# Side-chain preferences of a minibinder against a Rhodobacterales HPt domain

The target was an HPt domain-containing protein from Rhodobacterales, possibly a single domain of the full protein. HPt domains typically relay phosphoryl groups in signalling pathways.

Target sequence: MIDWTRVADLHDEIGEAGFNEVVEVFVQEMDSIVAQLRDAPEPHQLEMTLHALRGGLLNLGFTHVSALCQQGEALAAKGHPDQVDTRSIVQGYDAACQIFLSEVAQRLGHKASAG

The starting design was a minibinder of 77 residues: SVPMTPQQRRHVNLVRQLAQVARREQREKDALPPDSPRARDLQARIDTRLYLIRVFMRRLIEENPALRGVLAAIMAQ

Here is the predicted structure of the unmutated complex.
Amino acid sequence: MIDWTRVADLHDEIGEAGFNEVVEVFVQEMDSIVAQLRDAPEPHQLEMTLHALRGGLLNLGFTHVSALCQQGEALAAKGHPDQVDTRSIVQGYDAACQIFLSEVAQRLGHKASAG
Amino acid sequence: SVPMTPQQRRHVNLVRQLAQVARREQREKDALPPDSPRARDLQARIDTRLYLIRVFMRRLIEENPALRGVLAAIMAQ
């Protein structure tokens, strides 16, 4: 599920143009991080990688995937990086990102915010 | 003194806007009990603004290292 209230708040705070720049950069940054998880994440870097991914996901209200990242980050911090379910994180991100990109205009664009 | 592309200028302005939002949210949070639901929500919002700021600053400095001083000034107010 996506927290569209947070998405709308960000949009209202920085305007449509600023929001579009955030979305563009977000997709580039998160896709790069998720690609690292998809390919072969280094166990020693996993805590830091999930921390970074979680931070980005919270910005656009990806609450479910963010929770998965938080659980994985906690496991890695306890010395169990091999127990992190990176497949679920990658799959969750891909699904949430598709939903976000397909719905964001509808959720915000009908009011045709000034930006 | 530092030349910027139009996109870099928009991103520098975005960092400035996000910093202003974060400062406003921090002032509101400081006026609330630390464990209140609103204070926790404001902290989460501030954390996301700071994350975005860091992402844009990193990308800007990678593209144009001379922007480091401009960005530092924005963050110092």

The site lay on the target's helices. It combined hydrophobic residues (L10, I14, V22, V25, F26, L60) with acidic ones (D9, E13, E21, E24, E29), along with R6, Q28 and N59. The binder faced it with helices 1 and 2.

All structures and outcomes here were computed, so statements about binding are predictions and not measurements. Each step altered the working design, the best one so far, and was compared with it. Changes, always in the binder, were carried forward only where stated.

## The surface around target V22 and V25

Step 1 introduced R10K/L14M/Y51F/R59N. In the binder, R10 had formed a salt bridge with target E21, L14 had rested against target I14 and G18, and Y51 against target G55, G56 and N59. Binder R59 had lain along target V25, hydrogen bonded to Q28 and paired with E29. The result was a predicted loss. The variant could not be placed reliably on the target, and no single change could be blamed.

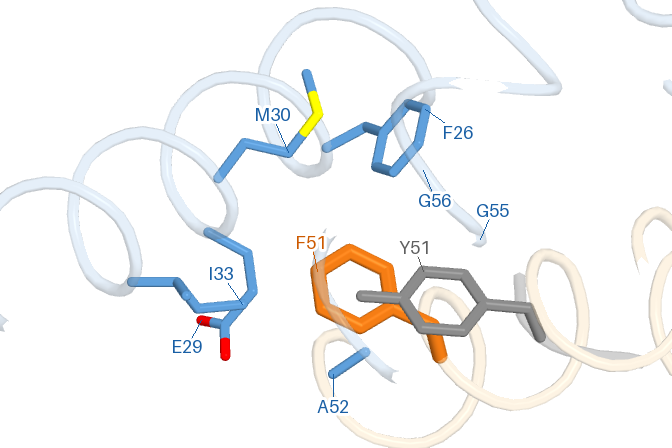
Y51F near target F26, G55 and G56, with the old side chain gray, the new one orange and target residues blue, as in all close-ups. Only one of the repeated predictions is pictured each time, with dashes for its possible hydrogen bonds; the description keeps to bonds found in a majority of the models.

Step 2 combined F56Y/R59D. Binder F56 had covered target V22 and V25, beside the contacts of R59 with target V25, Q28 and E29. This pair underperformed badly in silico, and no dependable binding geometry emerged. Aspartate would bring a negative charge toward target E29 and tyrosine a hydroxyl toward the valines, so either could have been responsible.

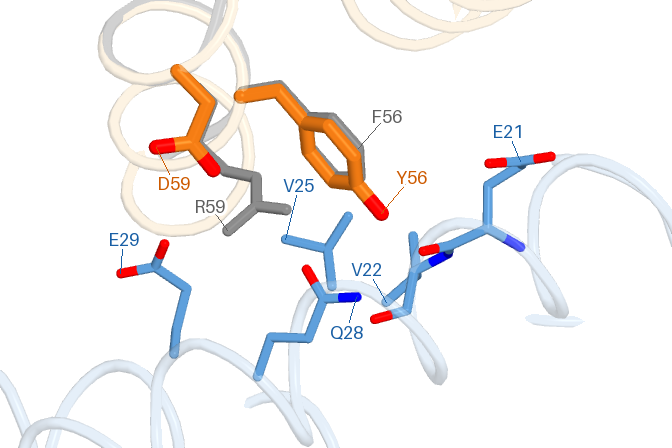
F56Y/R59D laid onto the earlier design's pose, with target V22, V25, Q28 and E29.

In step 3, R45I/L52I/F56V/R59D altered the same two positions along with R45, the partner of target D9, and L52, which had touched target L10 and V22. These changes were expected to reduce affinity. The binder shifted: I45 met target R6, I52 kept only V22, and neither V56 nor D59 held a lasting contact. Binder T48 reached target G55 and G56, while binder R49 came near the like charge of target R6. Thinner hydrophobic packing and the loss of salt bridges probably both contributed.

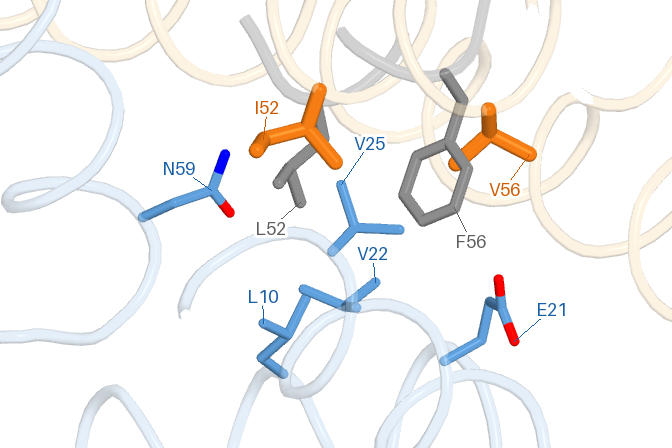
L52I and F56V with target L10, V22 and V25.

Step 4 made F56Y alone, adding just a hydroxyl to the ring over target V22 and V25. A large predicted loss followed, and the complex had no trustworthy arrangement. This change was therefore enough to account for step 2. The hydroxyl may have lacked room or a hydrogen-bonding partner on this nonpolar patch.

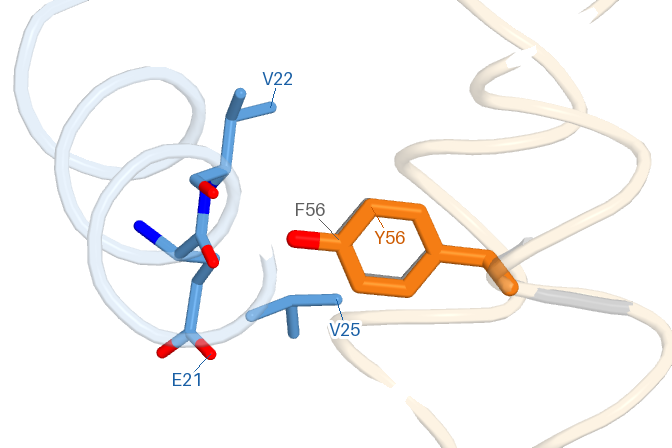
F56Y laid onto the earlier design's pose, with target E21, V22 and V25.

Step 5, L14R/F56A, replaced the leucine against target I14 and G18 and the ring over the two valines. Affinity was expected to fall sharply. With no reliable placement to inspect, a plausible reading was that alanine left the valines uncovered while arginine put a charge on another nonpolar surface.

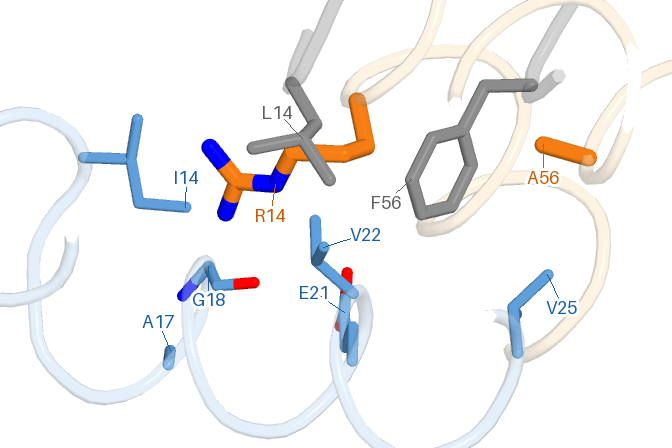
L14R/F56A with target I14, G18, V22 and V25.

F56R was the only change in step 6, again at the contact with target V22 and V25. It underperformed by a wide margin in silico, and its position on the target was uncertain. Although the target was acidic nearby, a flexible, charged chain apparently could not replace a flat hydrophobic ring.

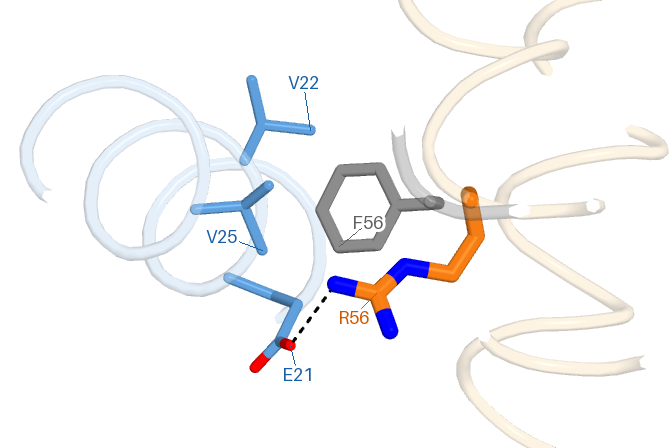
F56R with target E21, V22 and V25.

Step 7 applied L14M/F56Q to the residues that had covered target I14 and G18, and V22 and V25, respectively. The predicted loss was large, and again no convincing complex formed. Given the single changes at position 56, the polar glutamine was the likelier cause, though methionine was never tested alone.

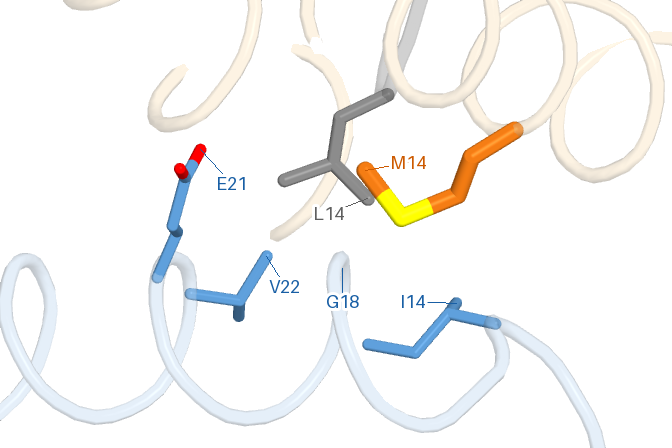
L14M with target I14, G18, E21 and V22.

## The margins of helix 1

Step 8 introduced Q7R/E25D at two binder positions that had made no consistent contact with the target. The variant strongly outperformed the starting design in silico and became the working design. Neither new residue engaged the target steadily, and binder R45 lost its packing against target D9, so the contacts did not explain the gain. An added positive charge might suit so acidic a site, but the two changes were not separated.

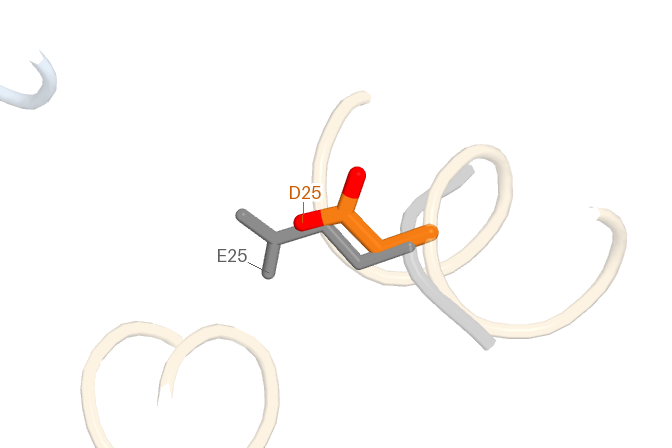
E25D, with no target residue close enough to be drawn.

## Helix 2, from target R6 to E29

Step 9 made A44M/L52Y/F56Y/R59M. Binder A44 had only grazed target R6, L52 had sat against target L10 and V22, F56 against V22 and V25, and R59 against V25, Q28 and E29. Together the changes were expected to reduce affinity greatly. In a displaced complex, Y52 met target F26, while M44, Y56 and M59 found no regular partners. Binder R49 gained a hydrogen bond to target N59, which binder Y51 left. F56Y had been damaging alone, so the others could not be judged.

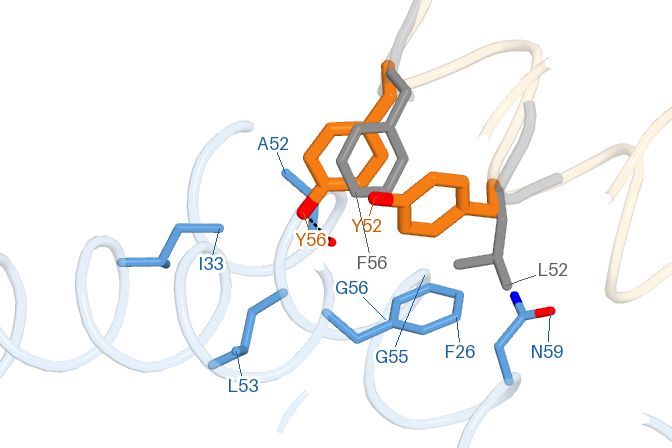
L52Y and F56Y near target F26, G56 and N59, with the old binder laid onto the new pose.

In step 10, H11R/R49E/F56L/R58H replaced a hydrogen bond from H11 to target E21, the ring over the valines, and salt bridges from R49 to target E13 and from R58 to target E29. A heavy predicted loss resulted. The binder moved, with R11 pairing with target E21 and E49 with target R6, but L56 only brushed E21 and H58 had no stable partner. Binder R10 and R45 also lost their salt bridges. The new ion pairs, including one from binder D41 to target R54, apparently could not make up for the original network.

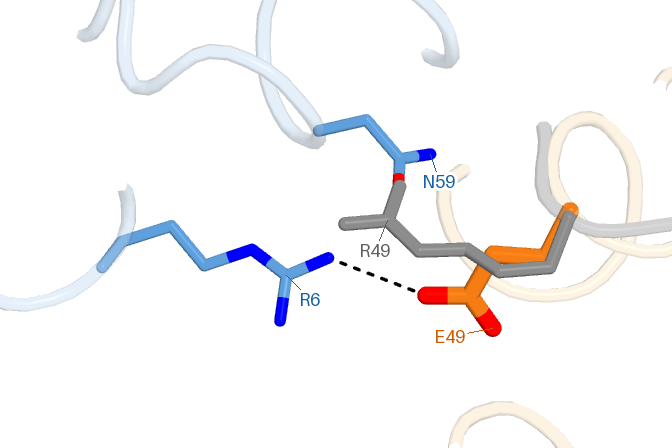
R49E with target R6 and N59, with the old binder laid onto the new pose.

Step 11 was R49E/Y51E/L52F/R59A. Binder R49 had paired with target E13, Y51 had leaned on target G56 and N59, L52 on L10 and V22, and R59 had spanned V25, Q28 and E29. The variant fell far short of the working design in silico. In the shifted complex E49 again turned to target R6, F52 lay against V25, F26 and E29, and E51 and A59 were disengaged. Binder R45 lost both its acidic partners. Trading two arginines away and adding two glutamates probably suited this acidic surface poorly.

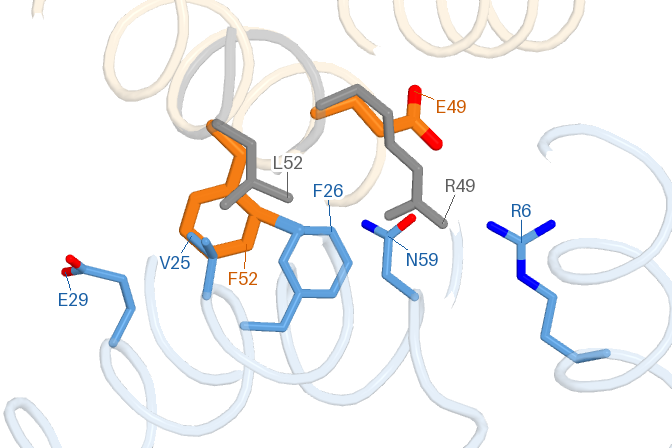
L52F and R49E with target R6, V25, F26 and E29, with the old binder laid onto the new pose.

Step 12 made the single change V55L, where valine had touched only target E29. This gave a predicted gain and was carried forward. Leucine kept that contact and also reached target V25, so its extra length probably extended the hydrophobic cover beside binder F56.

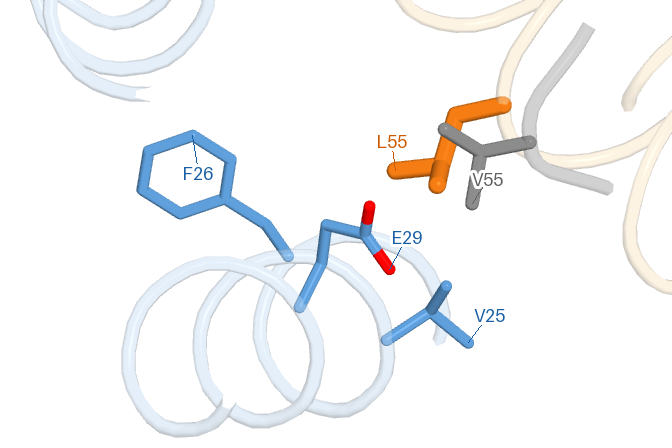
V55L with target V25, F26 and E29.

## The region around target N59 and the acidic rim

Step 13 introduced P33R/A44S/D47S/E63A. Binder P33, in a loop, and E63 had made no persistent target contact, while A44 and D47 had lightly touched target R6 and N59, respectively. The set was expected to enhance affinity, and all four changes entered the working design. S44 hydrogen bonded to target R6 and S47 to target N59, while R33 and A63 stayed clear. The short hydroxyl side chains and the more positive net charge were both plausible contributors, but neither was isolated.

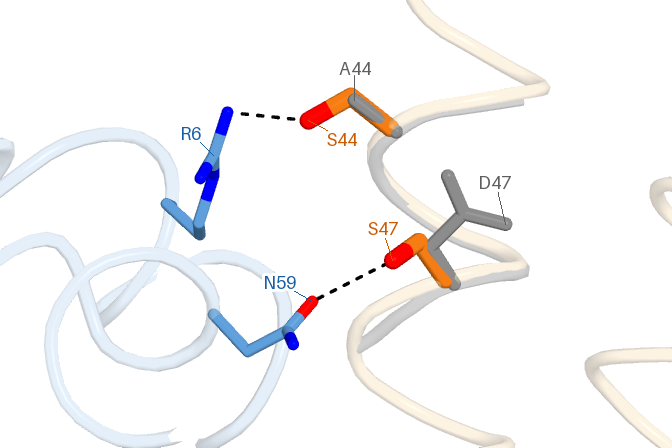
A44S and D47S with target R6 and N59.

Step 14 tested V21T/Y51E/F56H/R58E. Binder V21 had touched target E13, Y51 now lay against target F26, G56 and N59, F56 covered the valines, and R58 paired with target E29. The variant underperformed severely in silico. T21 added a hydrogen bond to target E13 and H56 still touched both valines, but E51 made only glancing contact with target N59, E58 had no steady partner, and binder R45 lost its salt bridges. More polar packing residues and added negative charge were the likely costs.

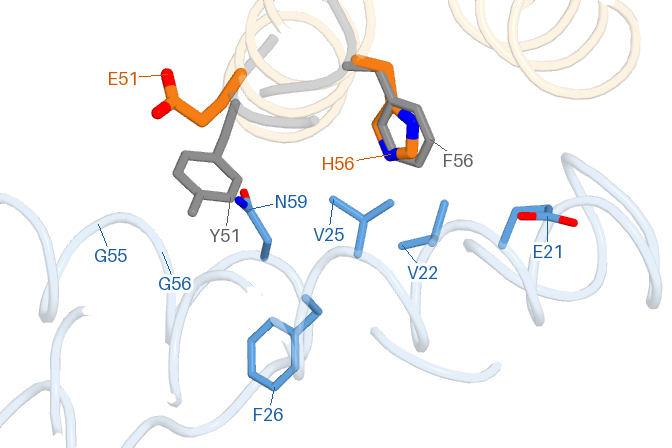
Y51E and F56H with target V22, V25, F26, G56 and N59.

In step 15, S44D/Y51F replaced the serine bonded to target R6 and removed the hydroxyl from the ring against target F26, G56 and N59. The outcome was a predicted loss. D44 formed a salt bridge with target R6, binder R7 gained one with target E21, and F51 kept the same neighbours. However, hydrogen bonds from binder S47 and T48 to target N59 disappeared, as did the contact of L52 with target L60. This loosening may have outweighed the new ion pairs, though which change caused it was unclear.

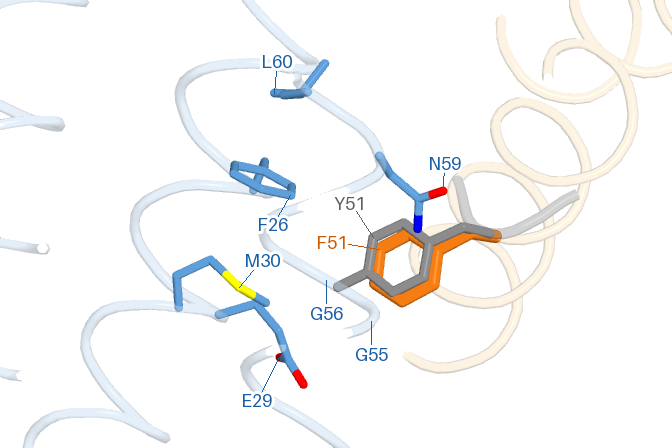
Y51F with target F26, G56, N59 and L60.

Step 16, R49K/Y51W, changed the partner of target E13 and enlarged the ring against target F26, G56 and N59. Predicted affinity was essentially unchanged, and the working design was retained. K49 preserved the salt bridge, W51 additionally reached target M30, and binder Q17 engaged target I14. The S47 bond to target N59 and the L52 contact with target L60 were lost, so gains and losses may have cancelled.

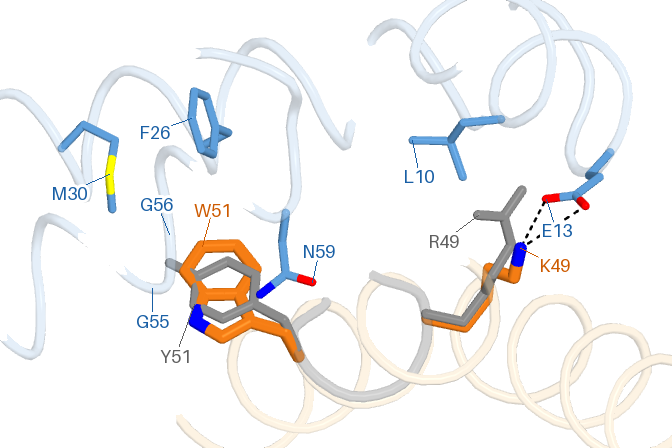
R49K/Y51W with target E13, F26, M30, G56 and N59.

Step 17 made R10P/R45E/F56Y/R58L. The three arginines had formed salt bridges, R10 with target E21, R45 with D9 and E13, and R58 with E29, while F56 had covered the valines. A steep drop in affinity was expected, and the binder could not be positioned with confidence. Besides the already unfavorable F56Y, proline probably disturbed helix 1 and glutamate would have faced two target acids.

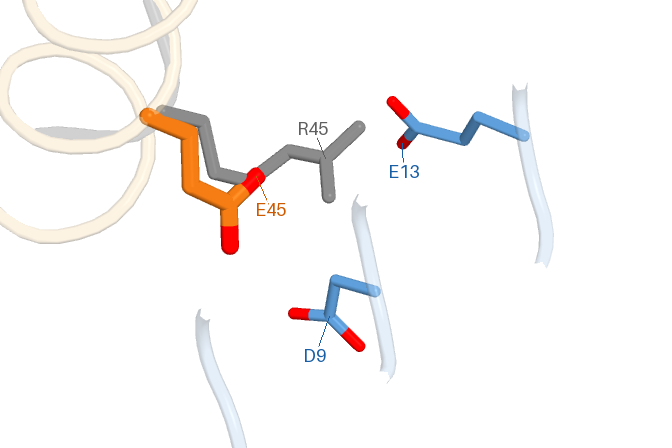
R45E laid onto the earlier design's pose, with target D9 and E13.

## The interface as a whole

The best design came from step 13 and carried Q7R/E25D/P33R/A44S/D47S/V55L/E63A. It far outperformed the starting design in silico, with a confidently predicted interface.

Final sequence: SVPMTPRQRRHVNLVRQLAQVARRDQREKDALRPDSPRARDLQSRISTRLYLIRLFMRRLIEANPALRGVLAAIMAQ

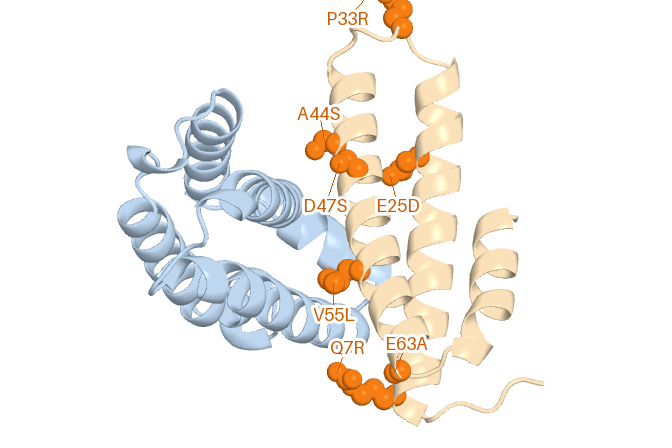
The final complex, with the target pale blue, the binder pale orange and side chains that differ from the start as orange spheres.

The predictions favored a hydrophobic centre, with binder F56 over target V22 and V25 and leucine at 55 extending that cover. Binder L14, L18 and L52 completed it against target I14, V22, L10 and L60, although none was varied alone. Position 51 appeared to suit a large aromatic residue against target F26, G56 and N59, with tyrosine retained and tryptophan tolerated alongside R49K.

Around this centre, the favored design set positive side chains against the target's acids: R7 at E24, R10 at E21, R24 and R49 at E13, R45 at D9 and E13, and R58 and R59 at E29. Small hydroxyl residues supplied hydrogen bonds, from S44 to target R6 and from S47 and T48 to target N59. The clearest thing to avoid was replacing F56, since every variant that did so was predicted to bind less well, including tyrosine and arginine on their own. On the weaker evidence of combined changes, the predictions also disfavored acidic residues at binder positions 44, 45, 49, 51, 58 and 59, even where these formed a new salt bridge.